Mutations in a minibinder designed against a very short patch repair endonuclease

The target is a very short patch repair endonuclease from Gammaproteobacteria, a member of an enzyme family that nicks DNA at T:G mismatches. The sequence used here may be one domain of the protein. The binding site centres on a helix with a mixture of hydrophobic and polar side chains, flanked by loops and a stretch of strand. All structures and outcomes are computed, and every statement about binding is a prediction with no measurement behind it.

Target sequence: MDKESARSRNMKAIKNRDTKPEMQIRRALHAHGFRYRLSPPTIPGKPDLWLPAYHAAIFINGCFWHAHGCSLFRFPINNSEFWVPKLTGNATRDLQTYRTLYIKKIRTLVIWECALKGKHGISDILITTLIATWLKADQSCGFITCDGLTSGDTPDLKGMIGIIHTENQTNYLKS

Starting binder, 76 residues: DDDDDEVSPEIEELLSAFPYVLGGYPSAQSPFRKILRSISVSKLSSEQRHQLRILASAAKVVFGRSFRRLFRRFIE

Computed backbone of the complex, before any changes:
Amino acid sequence: MDKESARSRNMKAIKNRDTKPEMQIRRALHAHGFRYRLSPPTIPGKPDLWLPAYHAAIFINGCFWHAHGCSLFRFPINNSEFWVPKLTGNATRDLQTYRTLYIKKIRTLVIWECALKGKHGISDILITTLIATWLKADQSCGFITCDGLTSGDTPDLKGMIGIIHTENQTNYLKS
Amino acid sequence: DDDDDEVSPEIEELLSAFPYVLGGYPSAQSPFRKILRSISVSKLSSEQRHQLRILASAAKVVFGRSFRRLFRRFIE
Repeated sequence: MDKESARSRNMKAIKNRDTKPEMQIRRALHAHGFRYRLSPPTIPGKPDLWLPAYHAAIFINGCFWHAHGCSLFRFPINNSEFWVPKLTGNATRDLQTYRTLYIKKIRTLVIWECALKGKHGISDILITTLIATWLKADQSCGFITCDGLTSGDTPDLKGMIGIIHTENQTNYLKS
Repeated sequence: DDDDDEVSPEIEELLSAFPYVLGGYPSAQSPFRKILRSISVSKLSSEQRHQLRILASAAKVVFGRSFRRLFRRFIE
């Protein structure tokens, strides 16, 4: 076996660096005086941040893992029989979680990874401004992408979740 | 990238005024409106236009019906 290739090692290192968007958001919120916490564990879906003063949960979602329908996401070509059901299943579970939160009167904000990374990532001061705006609004749901904030009254807001339908899954269900 | 914390001077001025807009009174919105009207659209870079569109997404939540009038020059 060849030694682990430099490409493989580099991909692992890059992936590890990309796992810190939560810390970016935490630092921004703390610097601007927002109080958040990780507990209690009774909040459905285990949101990344909980803000008791606003009765609000914040989810920071990876665009790949949650099948975000943005220009940066594509279903893997290799082993698609595994990946397509897994990723669309994750998005379906997300919707169920956000609907559960809505019934419990918990406000939900989704921050997509594309808002924080890449060429069009939003600066810390702008991302904090978007979050603060949503927190102080009276709407139950919202999401942030590289295009900014969208706010709405229910979790059925287009863009709250990733891709949940493929032609193959629909055909399987009918058979 | 790691310099993502920086915004243009025009956007920074708008951001410094935006907390007063979130405070709710129409008179608190006057400084923000004045700064927005002073911006020369023709002098904005592609990045500055992107930042302004991001801020506009927040402003839409706050300004409601007034949003289109305030941001018309930047949307086209």

All target residues named below are numbered above 100, and all lower numbers belong to the binder. At the outset, Leu15, Phe18 and Leu22 of the binder's first helix lie along the target helix, from Ile125 to Lys136. The binder's third helix supplies Gln51, Ile54, Ser57, Ala58 and Val61, which between them meet the same helix and the neighbouring Ile122, Gly148 and Leu149. Each step mutates the current lead, initially this starting design, and is compared with it.

Step 1. The variant has leucine in place of Asp4 and leucine in place of His50. Asp4 is a loop residue with no lasting target contact, while His50, in the third helix, grazes the target's His120 and Cys146. This design is predicted to bind worse and is set aside. Leu4 finds no partner, and Leu50 only brushes Cys146. A nonpolar side chain may suit this loop-lined edge poorly, although such faint contacts explain little.

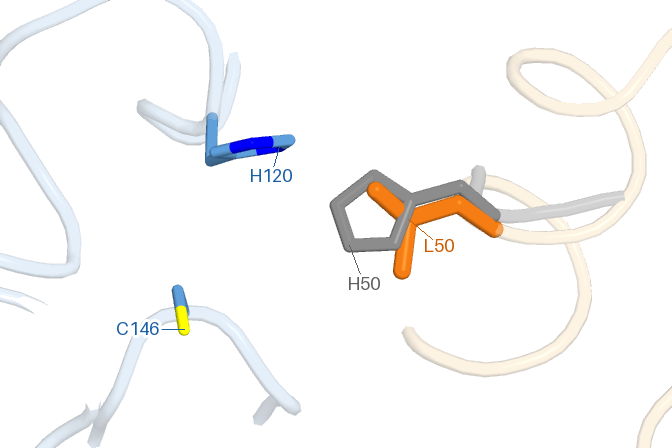
Leucine in place of His50 near the target's His120 and Cys146, with the old side chain gray, the new one orange and target residues blue. Only one of the repeated predictions is pictured each time, with dashes for its possible hydrogen bonds; the text counts only contacts that most of the models share.

Step 2. The first helix receives isoleucine in place of Leu15, which rests on the target's Ile125 and Leu126, and histidine in place of Phe18, which rests on Thr129. Predicted binding is worse, and neither mutation is kept. Ile15 retains the same partners and His18 reaches Thr133 as well as Thr129, but Leu22 loses Thr133. The smaller, more polar ring may cover the target helix less well, though the two mutations cannot be separated here.

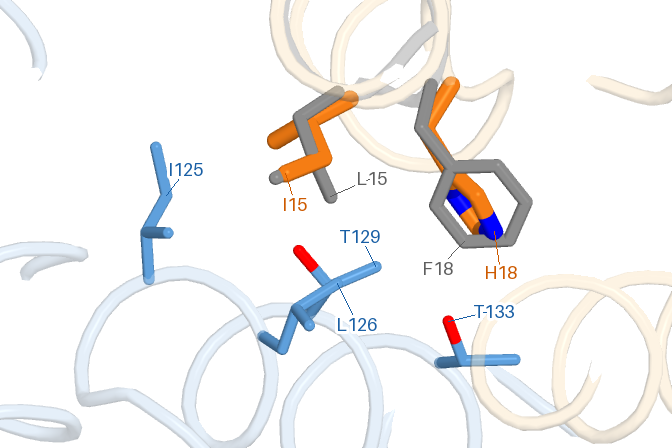
Isoleucine in place of Leu15 and histidine in place of Phe18, with target Ile125, Leu126, Thr129 and Thr133 and the old binder overlaid on the new pose.

Step 3. This step puts tyrosine in place of Phe18, arginine in place of Pro31 and lysine in place of Val62. Phe18 lies against the target's Thr129, Pro31 in the second helix has no regular contact, and Val62 in the third just reaches Thr133. The variant is predicted to bind better and becomes the current lead. Tyr18 keeps Thr129 and adds a hydrogen bond to Thr133. Lys62 stretches across Thr133, Lys136 and Ala137 and hydrogen-bonds to the backbone of Lys136, while Val61 moves from Thr133 to Leu149 and Ser151. Arg31 stays clear of the target. Both new hydrogen bonds plausibly contribute, but neither is tested alone.

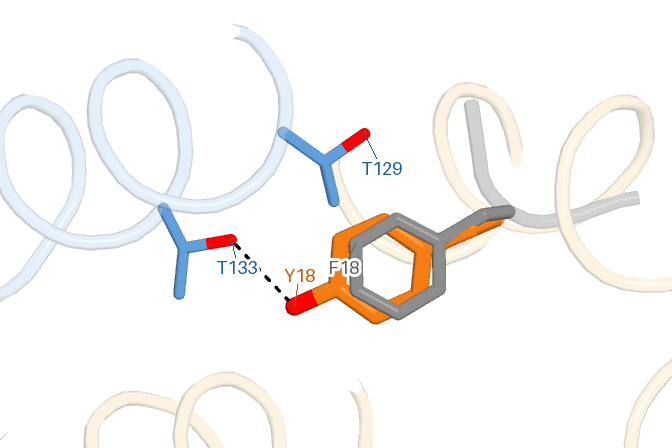
Tyrosine in place of Phe18 beside target Thr129 and Thr133, with the old binder overlaid on the new pose.

Step 4. The third helix takes alanine in place of Ile54 and lysine in place of Leu55. Ile54 sits among the target's Ile122, Leu126, Leu130 and Gly148, and Leu55 leans on Leu126. The pair is predicted to bind far worse and is dropped. No reliable pose emerges, so new contacts cannot be described. Shrinking one side chain and charging its neighbour probably strips the hydrophobic patch of its cover.

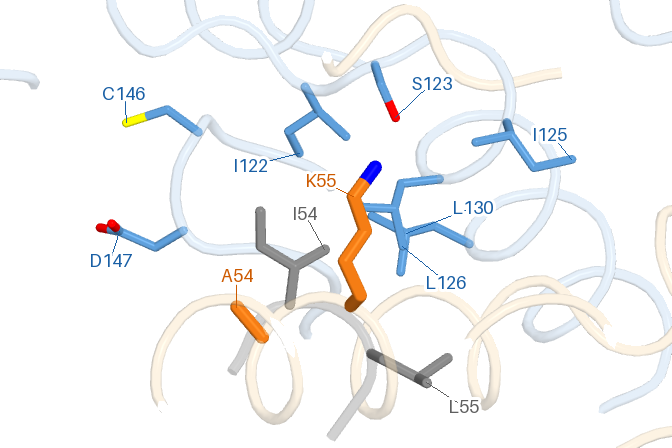
Alanine in place of Ile54 and lysine in place of Leu55, overlaid on the earlier pose near target Ile122, Leu126 and Leu130.

Step 5. The mutations are phenylalanine in place of Leu22 and alanine in place of Ser57. Leu22 spans the target's Ala132, Thr133 and Lys136, while Ser57 lies against Gly148 and Leu149 and hydrogen-bonds to the Leu149 backbone. The prediction is for much worse binding, so the current lead stands. Phe22 holds only Thr133, Ala57 has no stable contact, and Ala58 loses Thr133. Alanine has no hydroxyl to offer the strand, and a rigid ring may fit the helix surface less well than leucine.

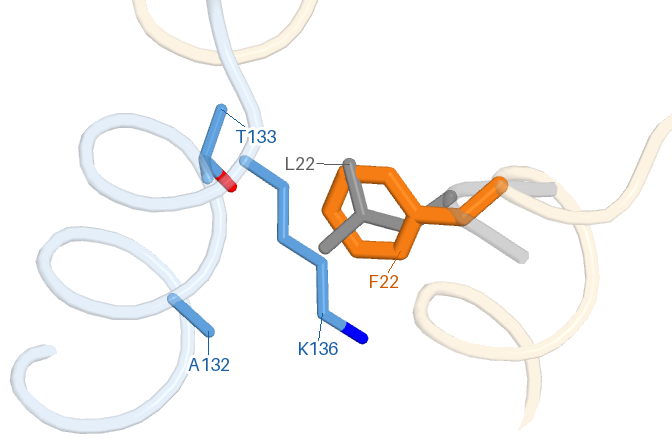
Phenylalanine in place of Leu22, with target Ala132, Thr133 and Lys136.

Step 6. The variant carries phenylalanine in place of Leu55, asparagine in place of Ala58 and glutamine in place of Lys62. The old residues touch, respectively, the target's Leu126, its Thr133, and the Thr133, Lys136 and Ala137 group with its backbone hydrogen bond. This combination is predicted to bind far worse and is discarded. The complex cannot be modelled with confidence. Crowding by the larger residues at 55 and 58 is one possible cause, and removal of the lysine is another.

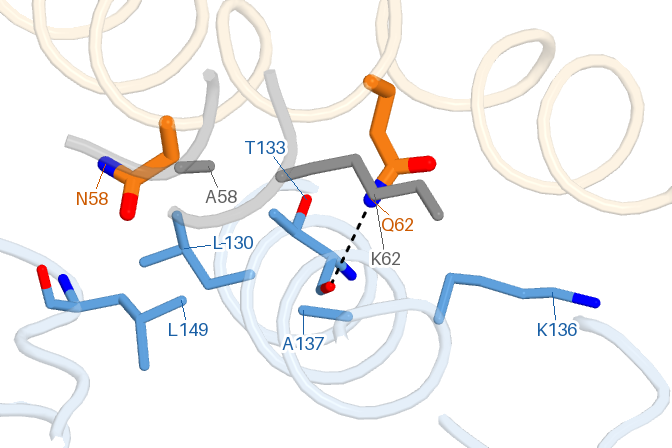
Asparagine in place of Ala58 and glutamine in place of Lys62, with target Leu130, Thr133, Lys136, Ala137 and Leu149.

Step 7. Here the binder has methionine in place of Gln51, which lies against the target's Leu126, and arginine in place of Lys62, which bonds to the Lys136 backbone. Predicted binding is about the same, and the current lead is retained. Met51 still meets Leu126. Arg62 preserves the hydrogen bond and the contacts with Thr133 and Ala137, though it no longer lies along Lys136. Either long, positive side chain seems able to serve at position 62.

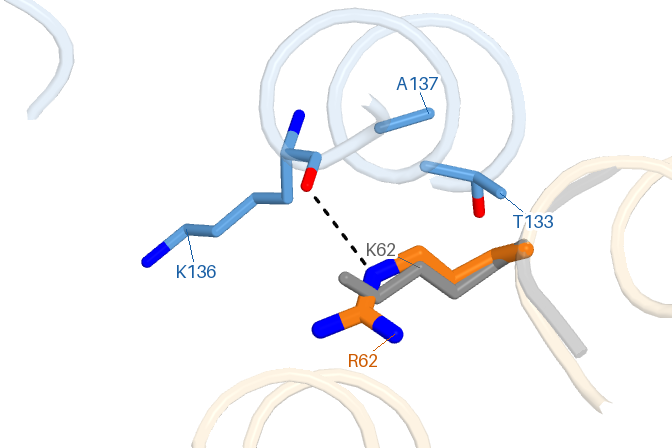
Arginine in place of Lys62, with target Thr133, Lys136 and Ala137.

Step 8. This step puts lysine in place of Asp5, a loop residue with no settled contact, and glutamate in place of Lys62, the partner of the target's Thr133, Lys136 and Ala137. The result is predicted to bind worse and is not carried forward. Lys5 reaches Gly121 and hydrogen-bonds to the Lys119 backbone, but the binder's Asp4 now sits near the like charge of Asp124. Glu62 only skims its former partners. A carboxylate cannot donate a hydrogen bond to a backbone carbonyl, and that loss, perhaps with the repulsion, may outweigh the new loop contacts.

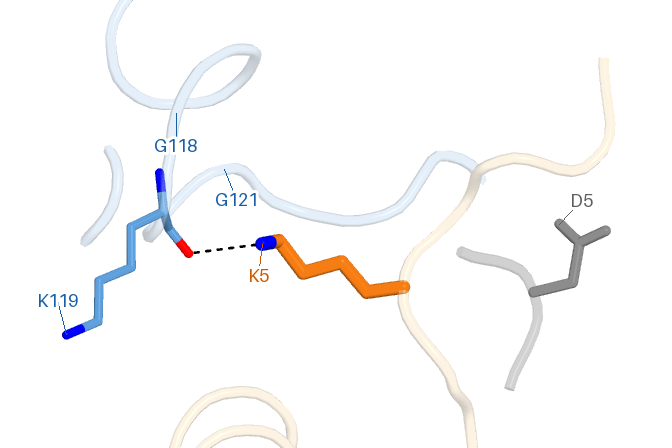
Lysine in place of Asp5 near target Gly118, Lys119 and Gly121, with the old binder overlaid on the new pose.

Step 9. The changes are threonine in place of Asp5, tyrosine in place of Leu15 and histidine in place of Leu22. Asp5 has no fixed partner, Leu15 covers the target's Ile125 and Leu126, and Leu22 covers Ala132, Thr133 and Lys136. Much worse binding is predicted, and all three are dropped. Thr5 remains free and Tyr15 keeps the leucine's partners, but His22 disengages and Lys62 loses its hydrogen bond. The damage appears concentrated around Lys136, which suggests that a polar ring is a poor substitute for Leu22.

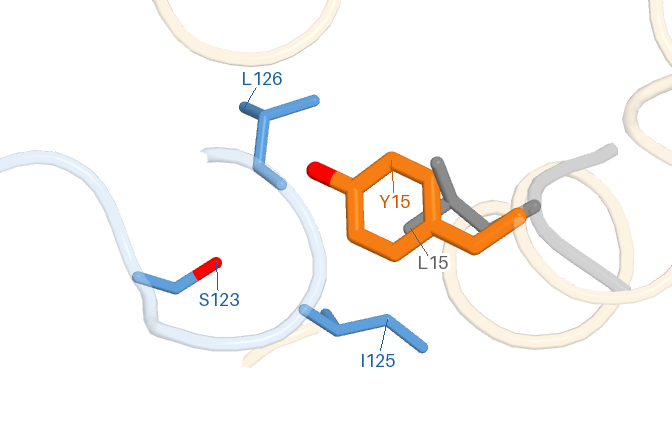
Tyrosine in place of Leu15, with target Ser123, Ile125 and Leu126.

Step 10. The variant has isoleucine in place of Leu15, against the target's Ile125 and Leu126, and glutamine in place of His50, which in the current lead hydrogen-bonds to the Cys146 backbone. It is predicted to bind about as well as the current lead, which stays. Both new residues reproduce the old contacts. Isoleucine thus seems acceptable at 15, making His18 the likelier cause of the loss in step 2.

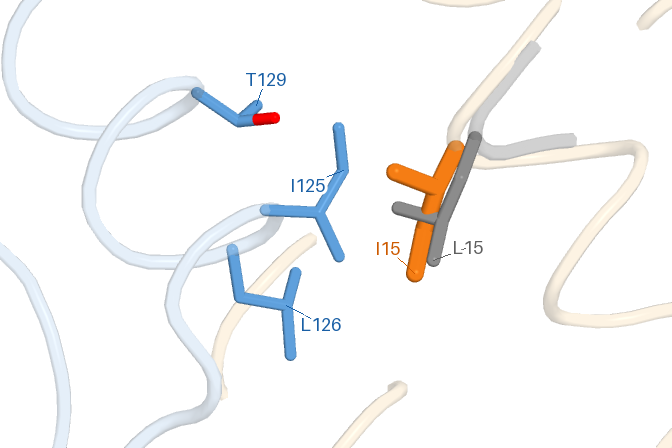
Isoleucine in place of Leu15, with target Ile125, Leu126 and Thr129.

Step 11. The mutations are proline in place of Ser16, a first-helix residue without persistent target contact, and arginine in place of Ile54, which nestles among the target's Ile122, Leu126, Leu130 and Gly148. The variant is predicted to bind far worse and is abandoned. It yields no trustworthy pose. Arginine would bring a charge into a hydrophobic patch and proline can disrupt a helix, so either could be responsible.

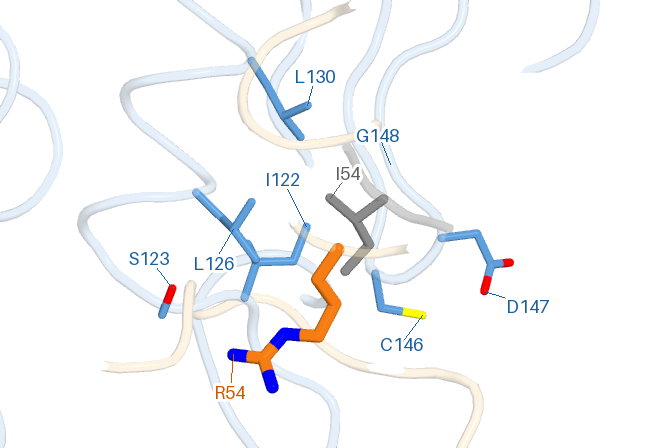
Arginine in place of Ile54, overlaid on the earlier pose near target Ile122, Leu126, Leu130 and Gly148.

Step 12. The third helix receives tyrosine in place of Leu55, which touches the target's Leu126, and asparagine in place of Ser57, which meets Gly148 and bonds to the Leu149 backbone. Predicted binding is far worse, leaving the current lead unchanged. Tyr55 lies against Thr129 instead of Leu126, and Asn57 makes no lasting contact. Leu22 also loses Lys136, and Ala58 loses Thr133. The larger side chains may unseat the helix, and polarity alone does not appear sufficient at 57.

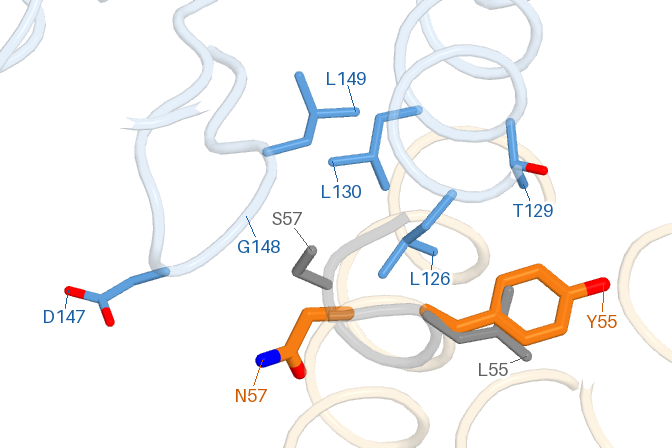
Tyrosine in place of Leu55 and asparagine in place of Ser57, with target Leu126, Thr129, Gly148 and Leu149.

Step 13. This step puts leucine in place of Pro19, which has no regular target contact, and arginine in place of His50, which bonds to the backbone of the target's Cys146. The design is predicted to bind better, and both mutations enter the current lead. Arg50 keeps that bond, adds one to the His120 backbone and lies against His120, so its long side chain bridges two target loops. Leu19 makes no consistent contact here, but removing a proline may steady the first helix, so the credit could be shared.

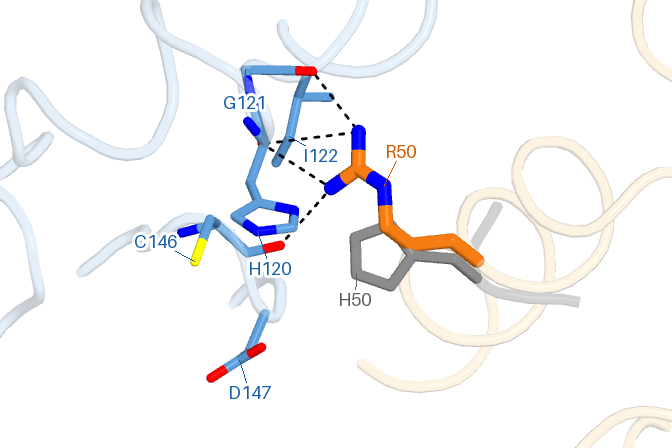
Arginine in place of His50, with target His120, Gly121, Ile122, Cys146 and Asp147.

Step 14. The variant has leucine in place of Tyr18, methionine in place of Arg50 and leucine in place of Lys62. The old side chains hydrogen-bond, respectively, to the target's Thr133, the His120 and Cys146 backbones, and the Lys136 backbone. The prediction is for far worse binding, and the variant is discarded. All those bonds vanish. Leu18 touches Thr129, Met50 only brushes His120, Leu62 keeps just Thr133, and Ile54 loses Leu126. Hydrophobic contact apparently cannot replace this set of polar interactions, although their individual worth is unresolved.

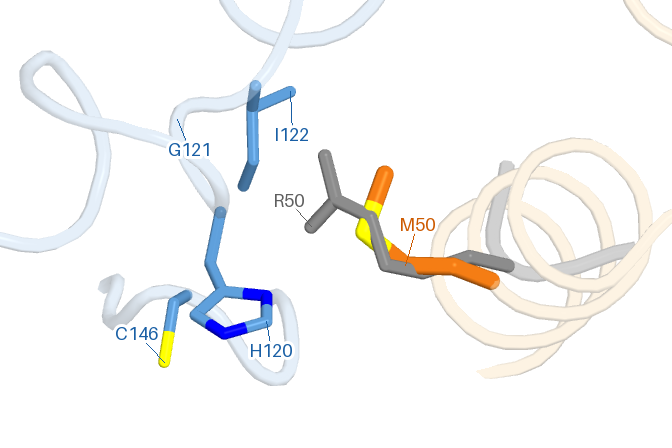
Methionine in place of Arg50, with target His120, Gly121, Ile122 and Cys146.

Step 15. The changes are asparagine in place of Asp4, which has no stable contact, and glycine in place of Ala58, which now rests on the target's Leu130 and Thr133. Predicted binding is essentially unchanged, and the current lead stays. Asn4 is also free, and Gly58 lightly touches Leu130, Thr133 and Leu149. The alanine methyl group seems dispensable, and smallness may be what matters at 58.

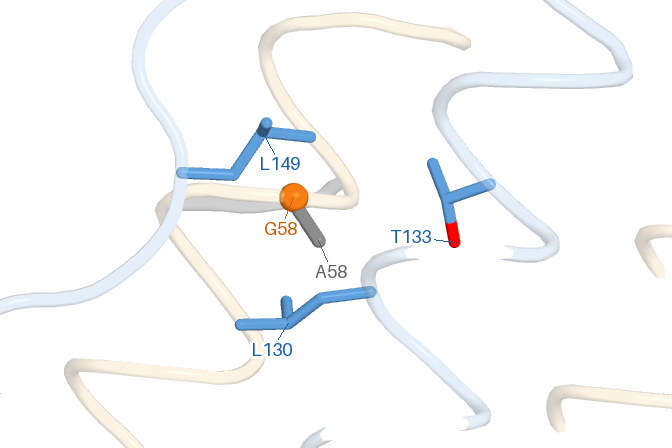
Glycine in place of Ala58, with target Leu130, Thr133 and Leu149.

Step 16. The binder takes arginine in place of Asp5, which now grazes the target's Asp124, and isoleucine in place of Leu15, on Ile125 and Leu126. This variant is predicted to bind better and becomes the current lead. Arg5 lies along Gly121, Ile122 and Ser123, Ile15 keeps the same partners, and Leu55 regains contact with Leu126. Because Ile15 came with no gain in steps 2 and 10, arginine is the likelier contributor. It extends the interface and removes a negative charge near Asp124.

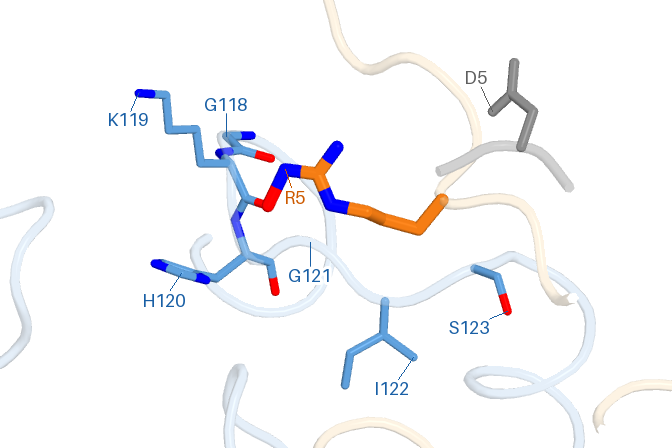
Arginine in place of Asp5 beside the target loop from Gly118 to Ser123, with the old binder overlaid on the new pose.

Step 17. The mutations are isoleucine in place of Val7, a loop residue touching the target's Ile125, and methionine in place of Leu22, on Ala132, Thr133 and Lys136. The pair is predicted to bind worse and is not kept. Ile7 meets Ser123 instead of Ile125, and Met22 loses Lys136. Both conservative changes give up a contact, which suggests that shape matters here as well as hydrophobicity.

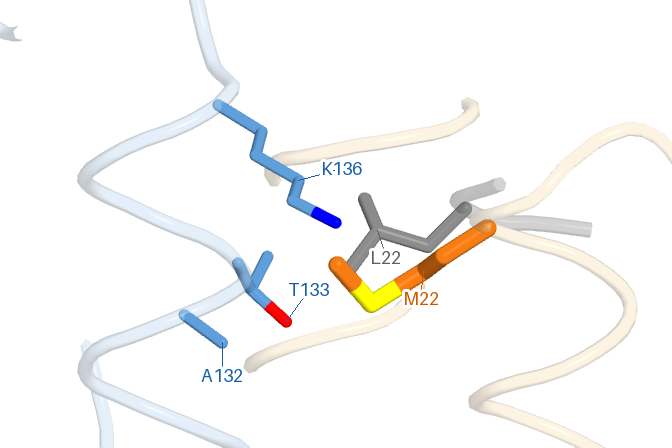
Methionine in place of Leu22, with target Ala132, Thr133 and Lys136.

Step 18. The variant has glutamate in place of Asp4, still without a steady partner, and histidine in place of Gln51, against the target's Leu126. No appreciable change in binding is predicted, so the current lead remains. Glu4 stays free and His51 keeps Leu126. Val7 gains Leu126 as Leu55 loses it, and Arg5 loses Ser123. Together with step 7, this suggests that position 51 tolerates varied chemistry.

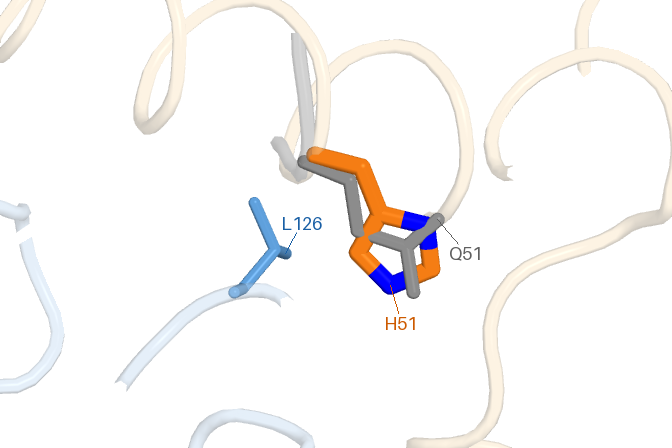
Histidine in place of Gln51, with target Leu126.

The best design is the one from step 16, which has a confidently modelled interface and is predicted to bind far better than the starting design. It carries Tyr18, Arg31 and Lys62 from step 3, Leu19 and Arg50 from step 13, and Arg5 and Ile15 from step 16. In this model Leu19 also touches the target's Thr129.

Final binder: DDDDREVSPEIEELISAYLYVLGGYPSAQSRFRKILRSISVSKLSSEQRRQLRILASAAKVKFGRSFRRLFRRFIE

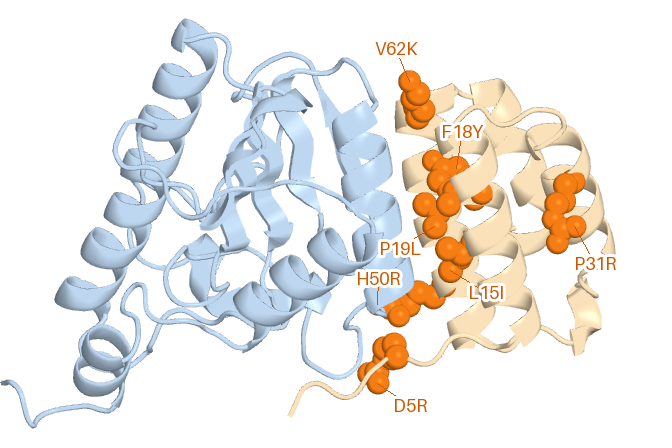
The whole final complex, with the target pale blue, the binder pale orange and side chains that differ from the start shown as orange spheres.

For this target, the predictions favor a closely fitted aliphatic core, although most evidence comes from combined mutations. The binder's Ile54 occupies the patch formed by the target's Ile122, Leu126 and Leu130, supported by Leu55, with leucine or isoleucine at 15 against Ile125 and Leu126. Leucine is the preferred residue at 22, across Ala132, Thr133 and Lys136. Serine suits 57, where it bonds to the Leu149 backbone, and a small residue suits 58.

Around that core, the predictions favor side chains that reach polar groups on the target: tyrosine at 18 for Thr133, arginine at 50 for the His120 and Cys146 backbones, and lysine or arginine at 62 for the Lys136 backbone. Arginine at 5 adds contact with the loop from Gly121 to Ser123, while positions 4 and 51 appear more permissive. The changes to avoid, all found in variants predicted to bind worse, are shrinking or charging position 54, charged or aromatic residues at 55, rings at 22, replacing Ser57, an acid at 62, and exchanging the hydrogen-bonding side chains for purely hydrophobic ones.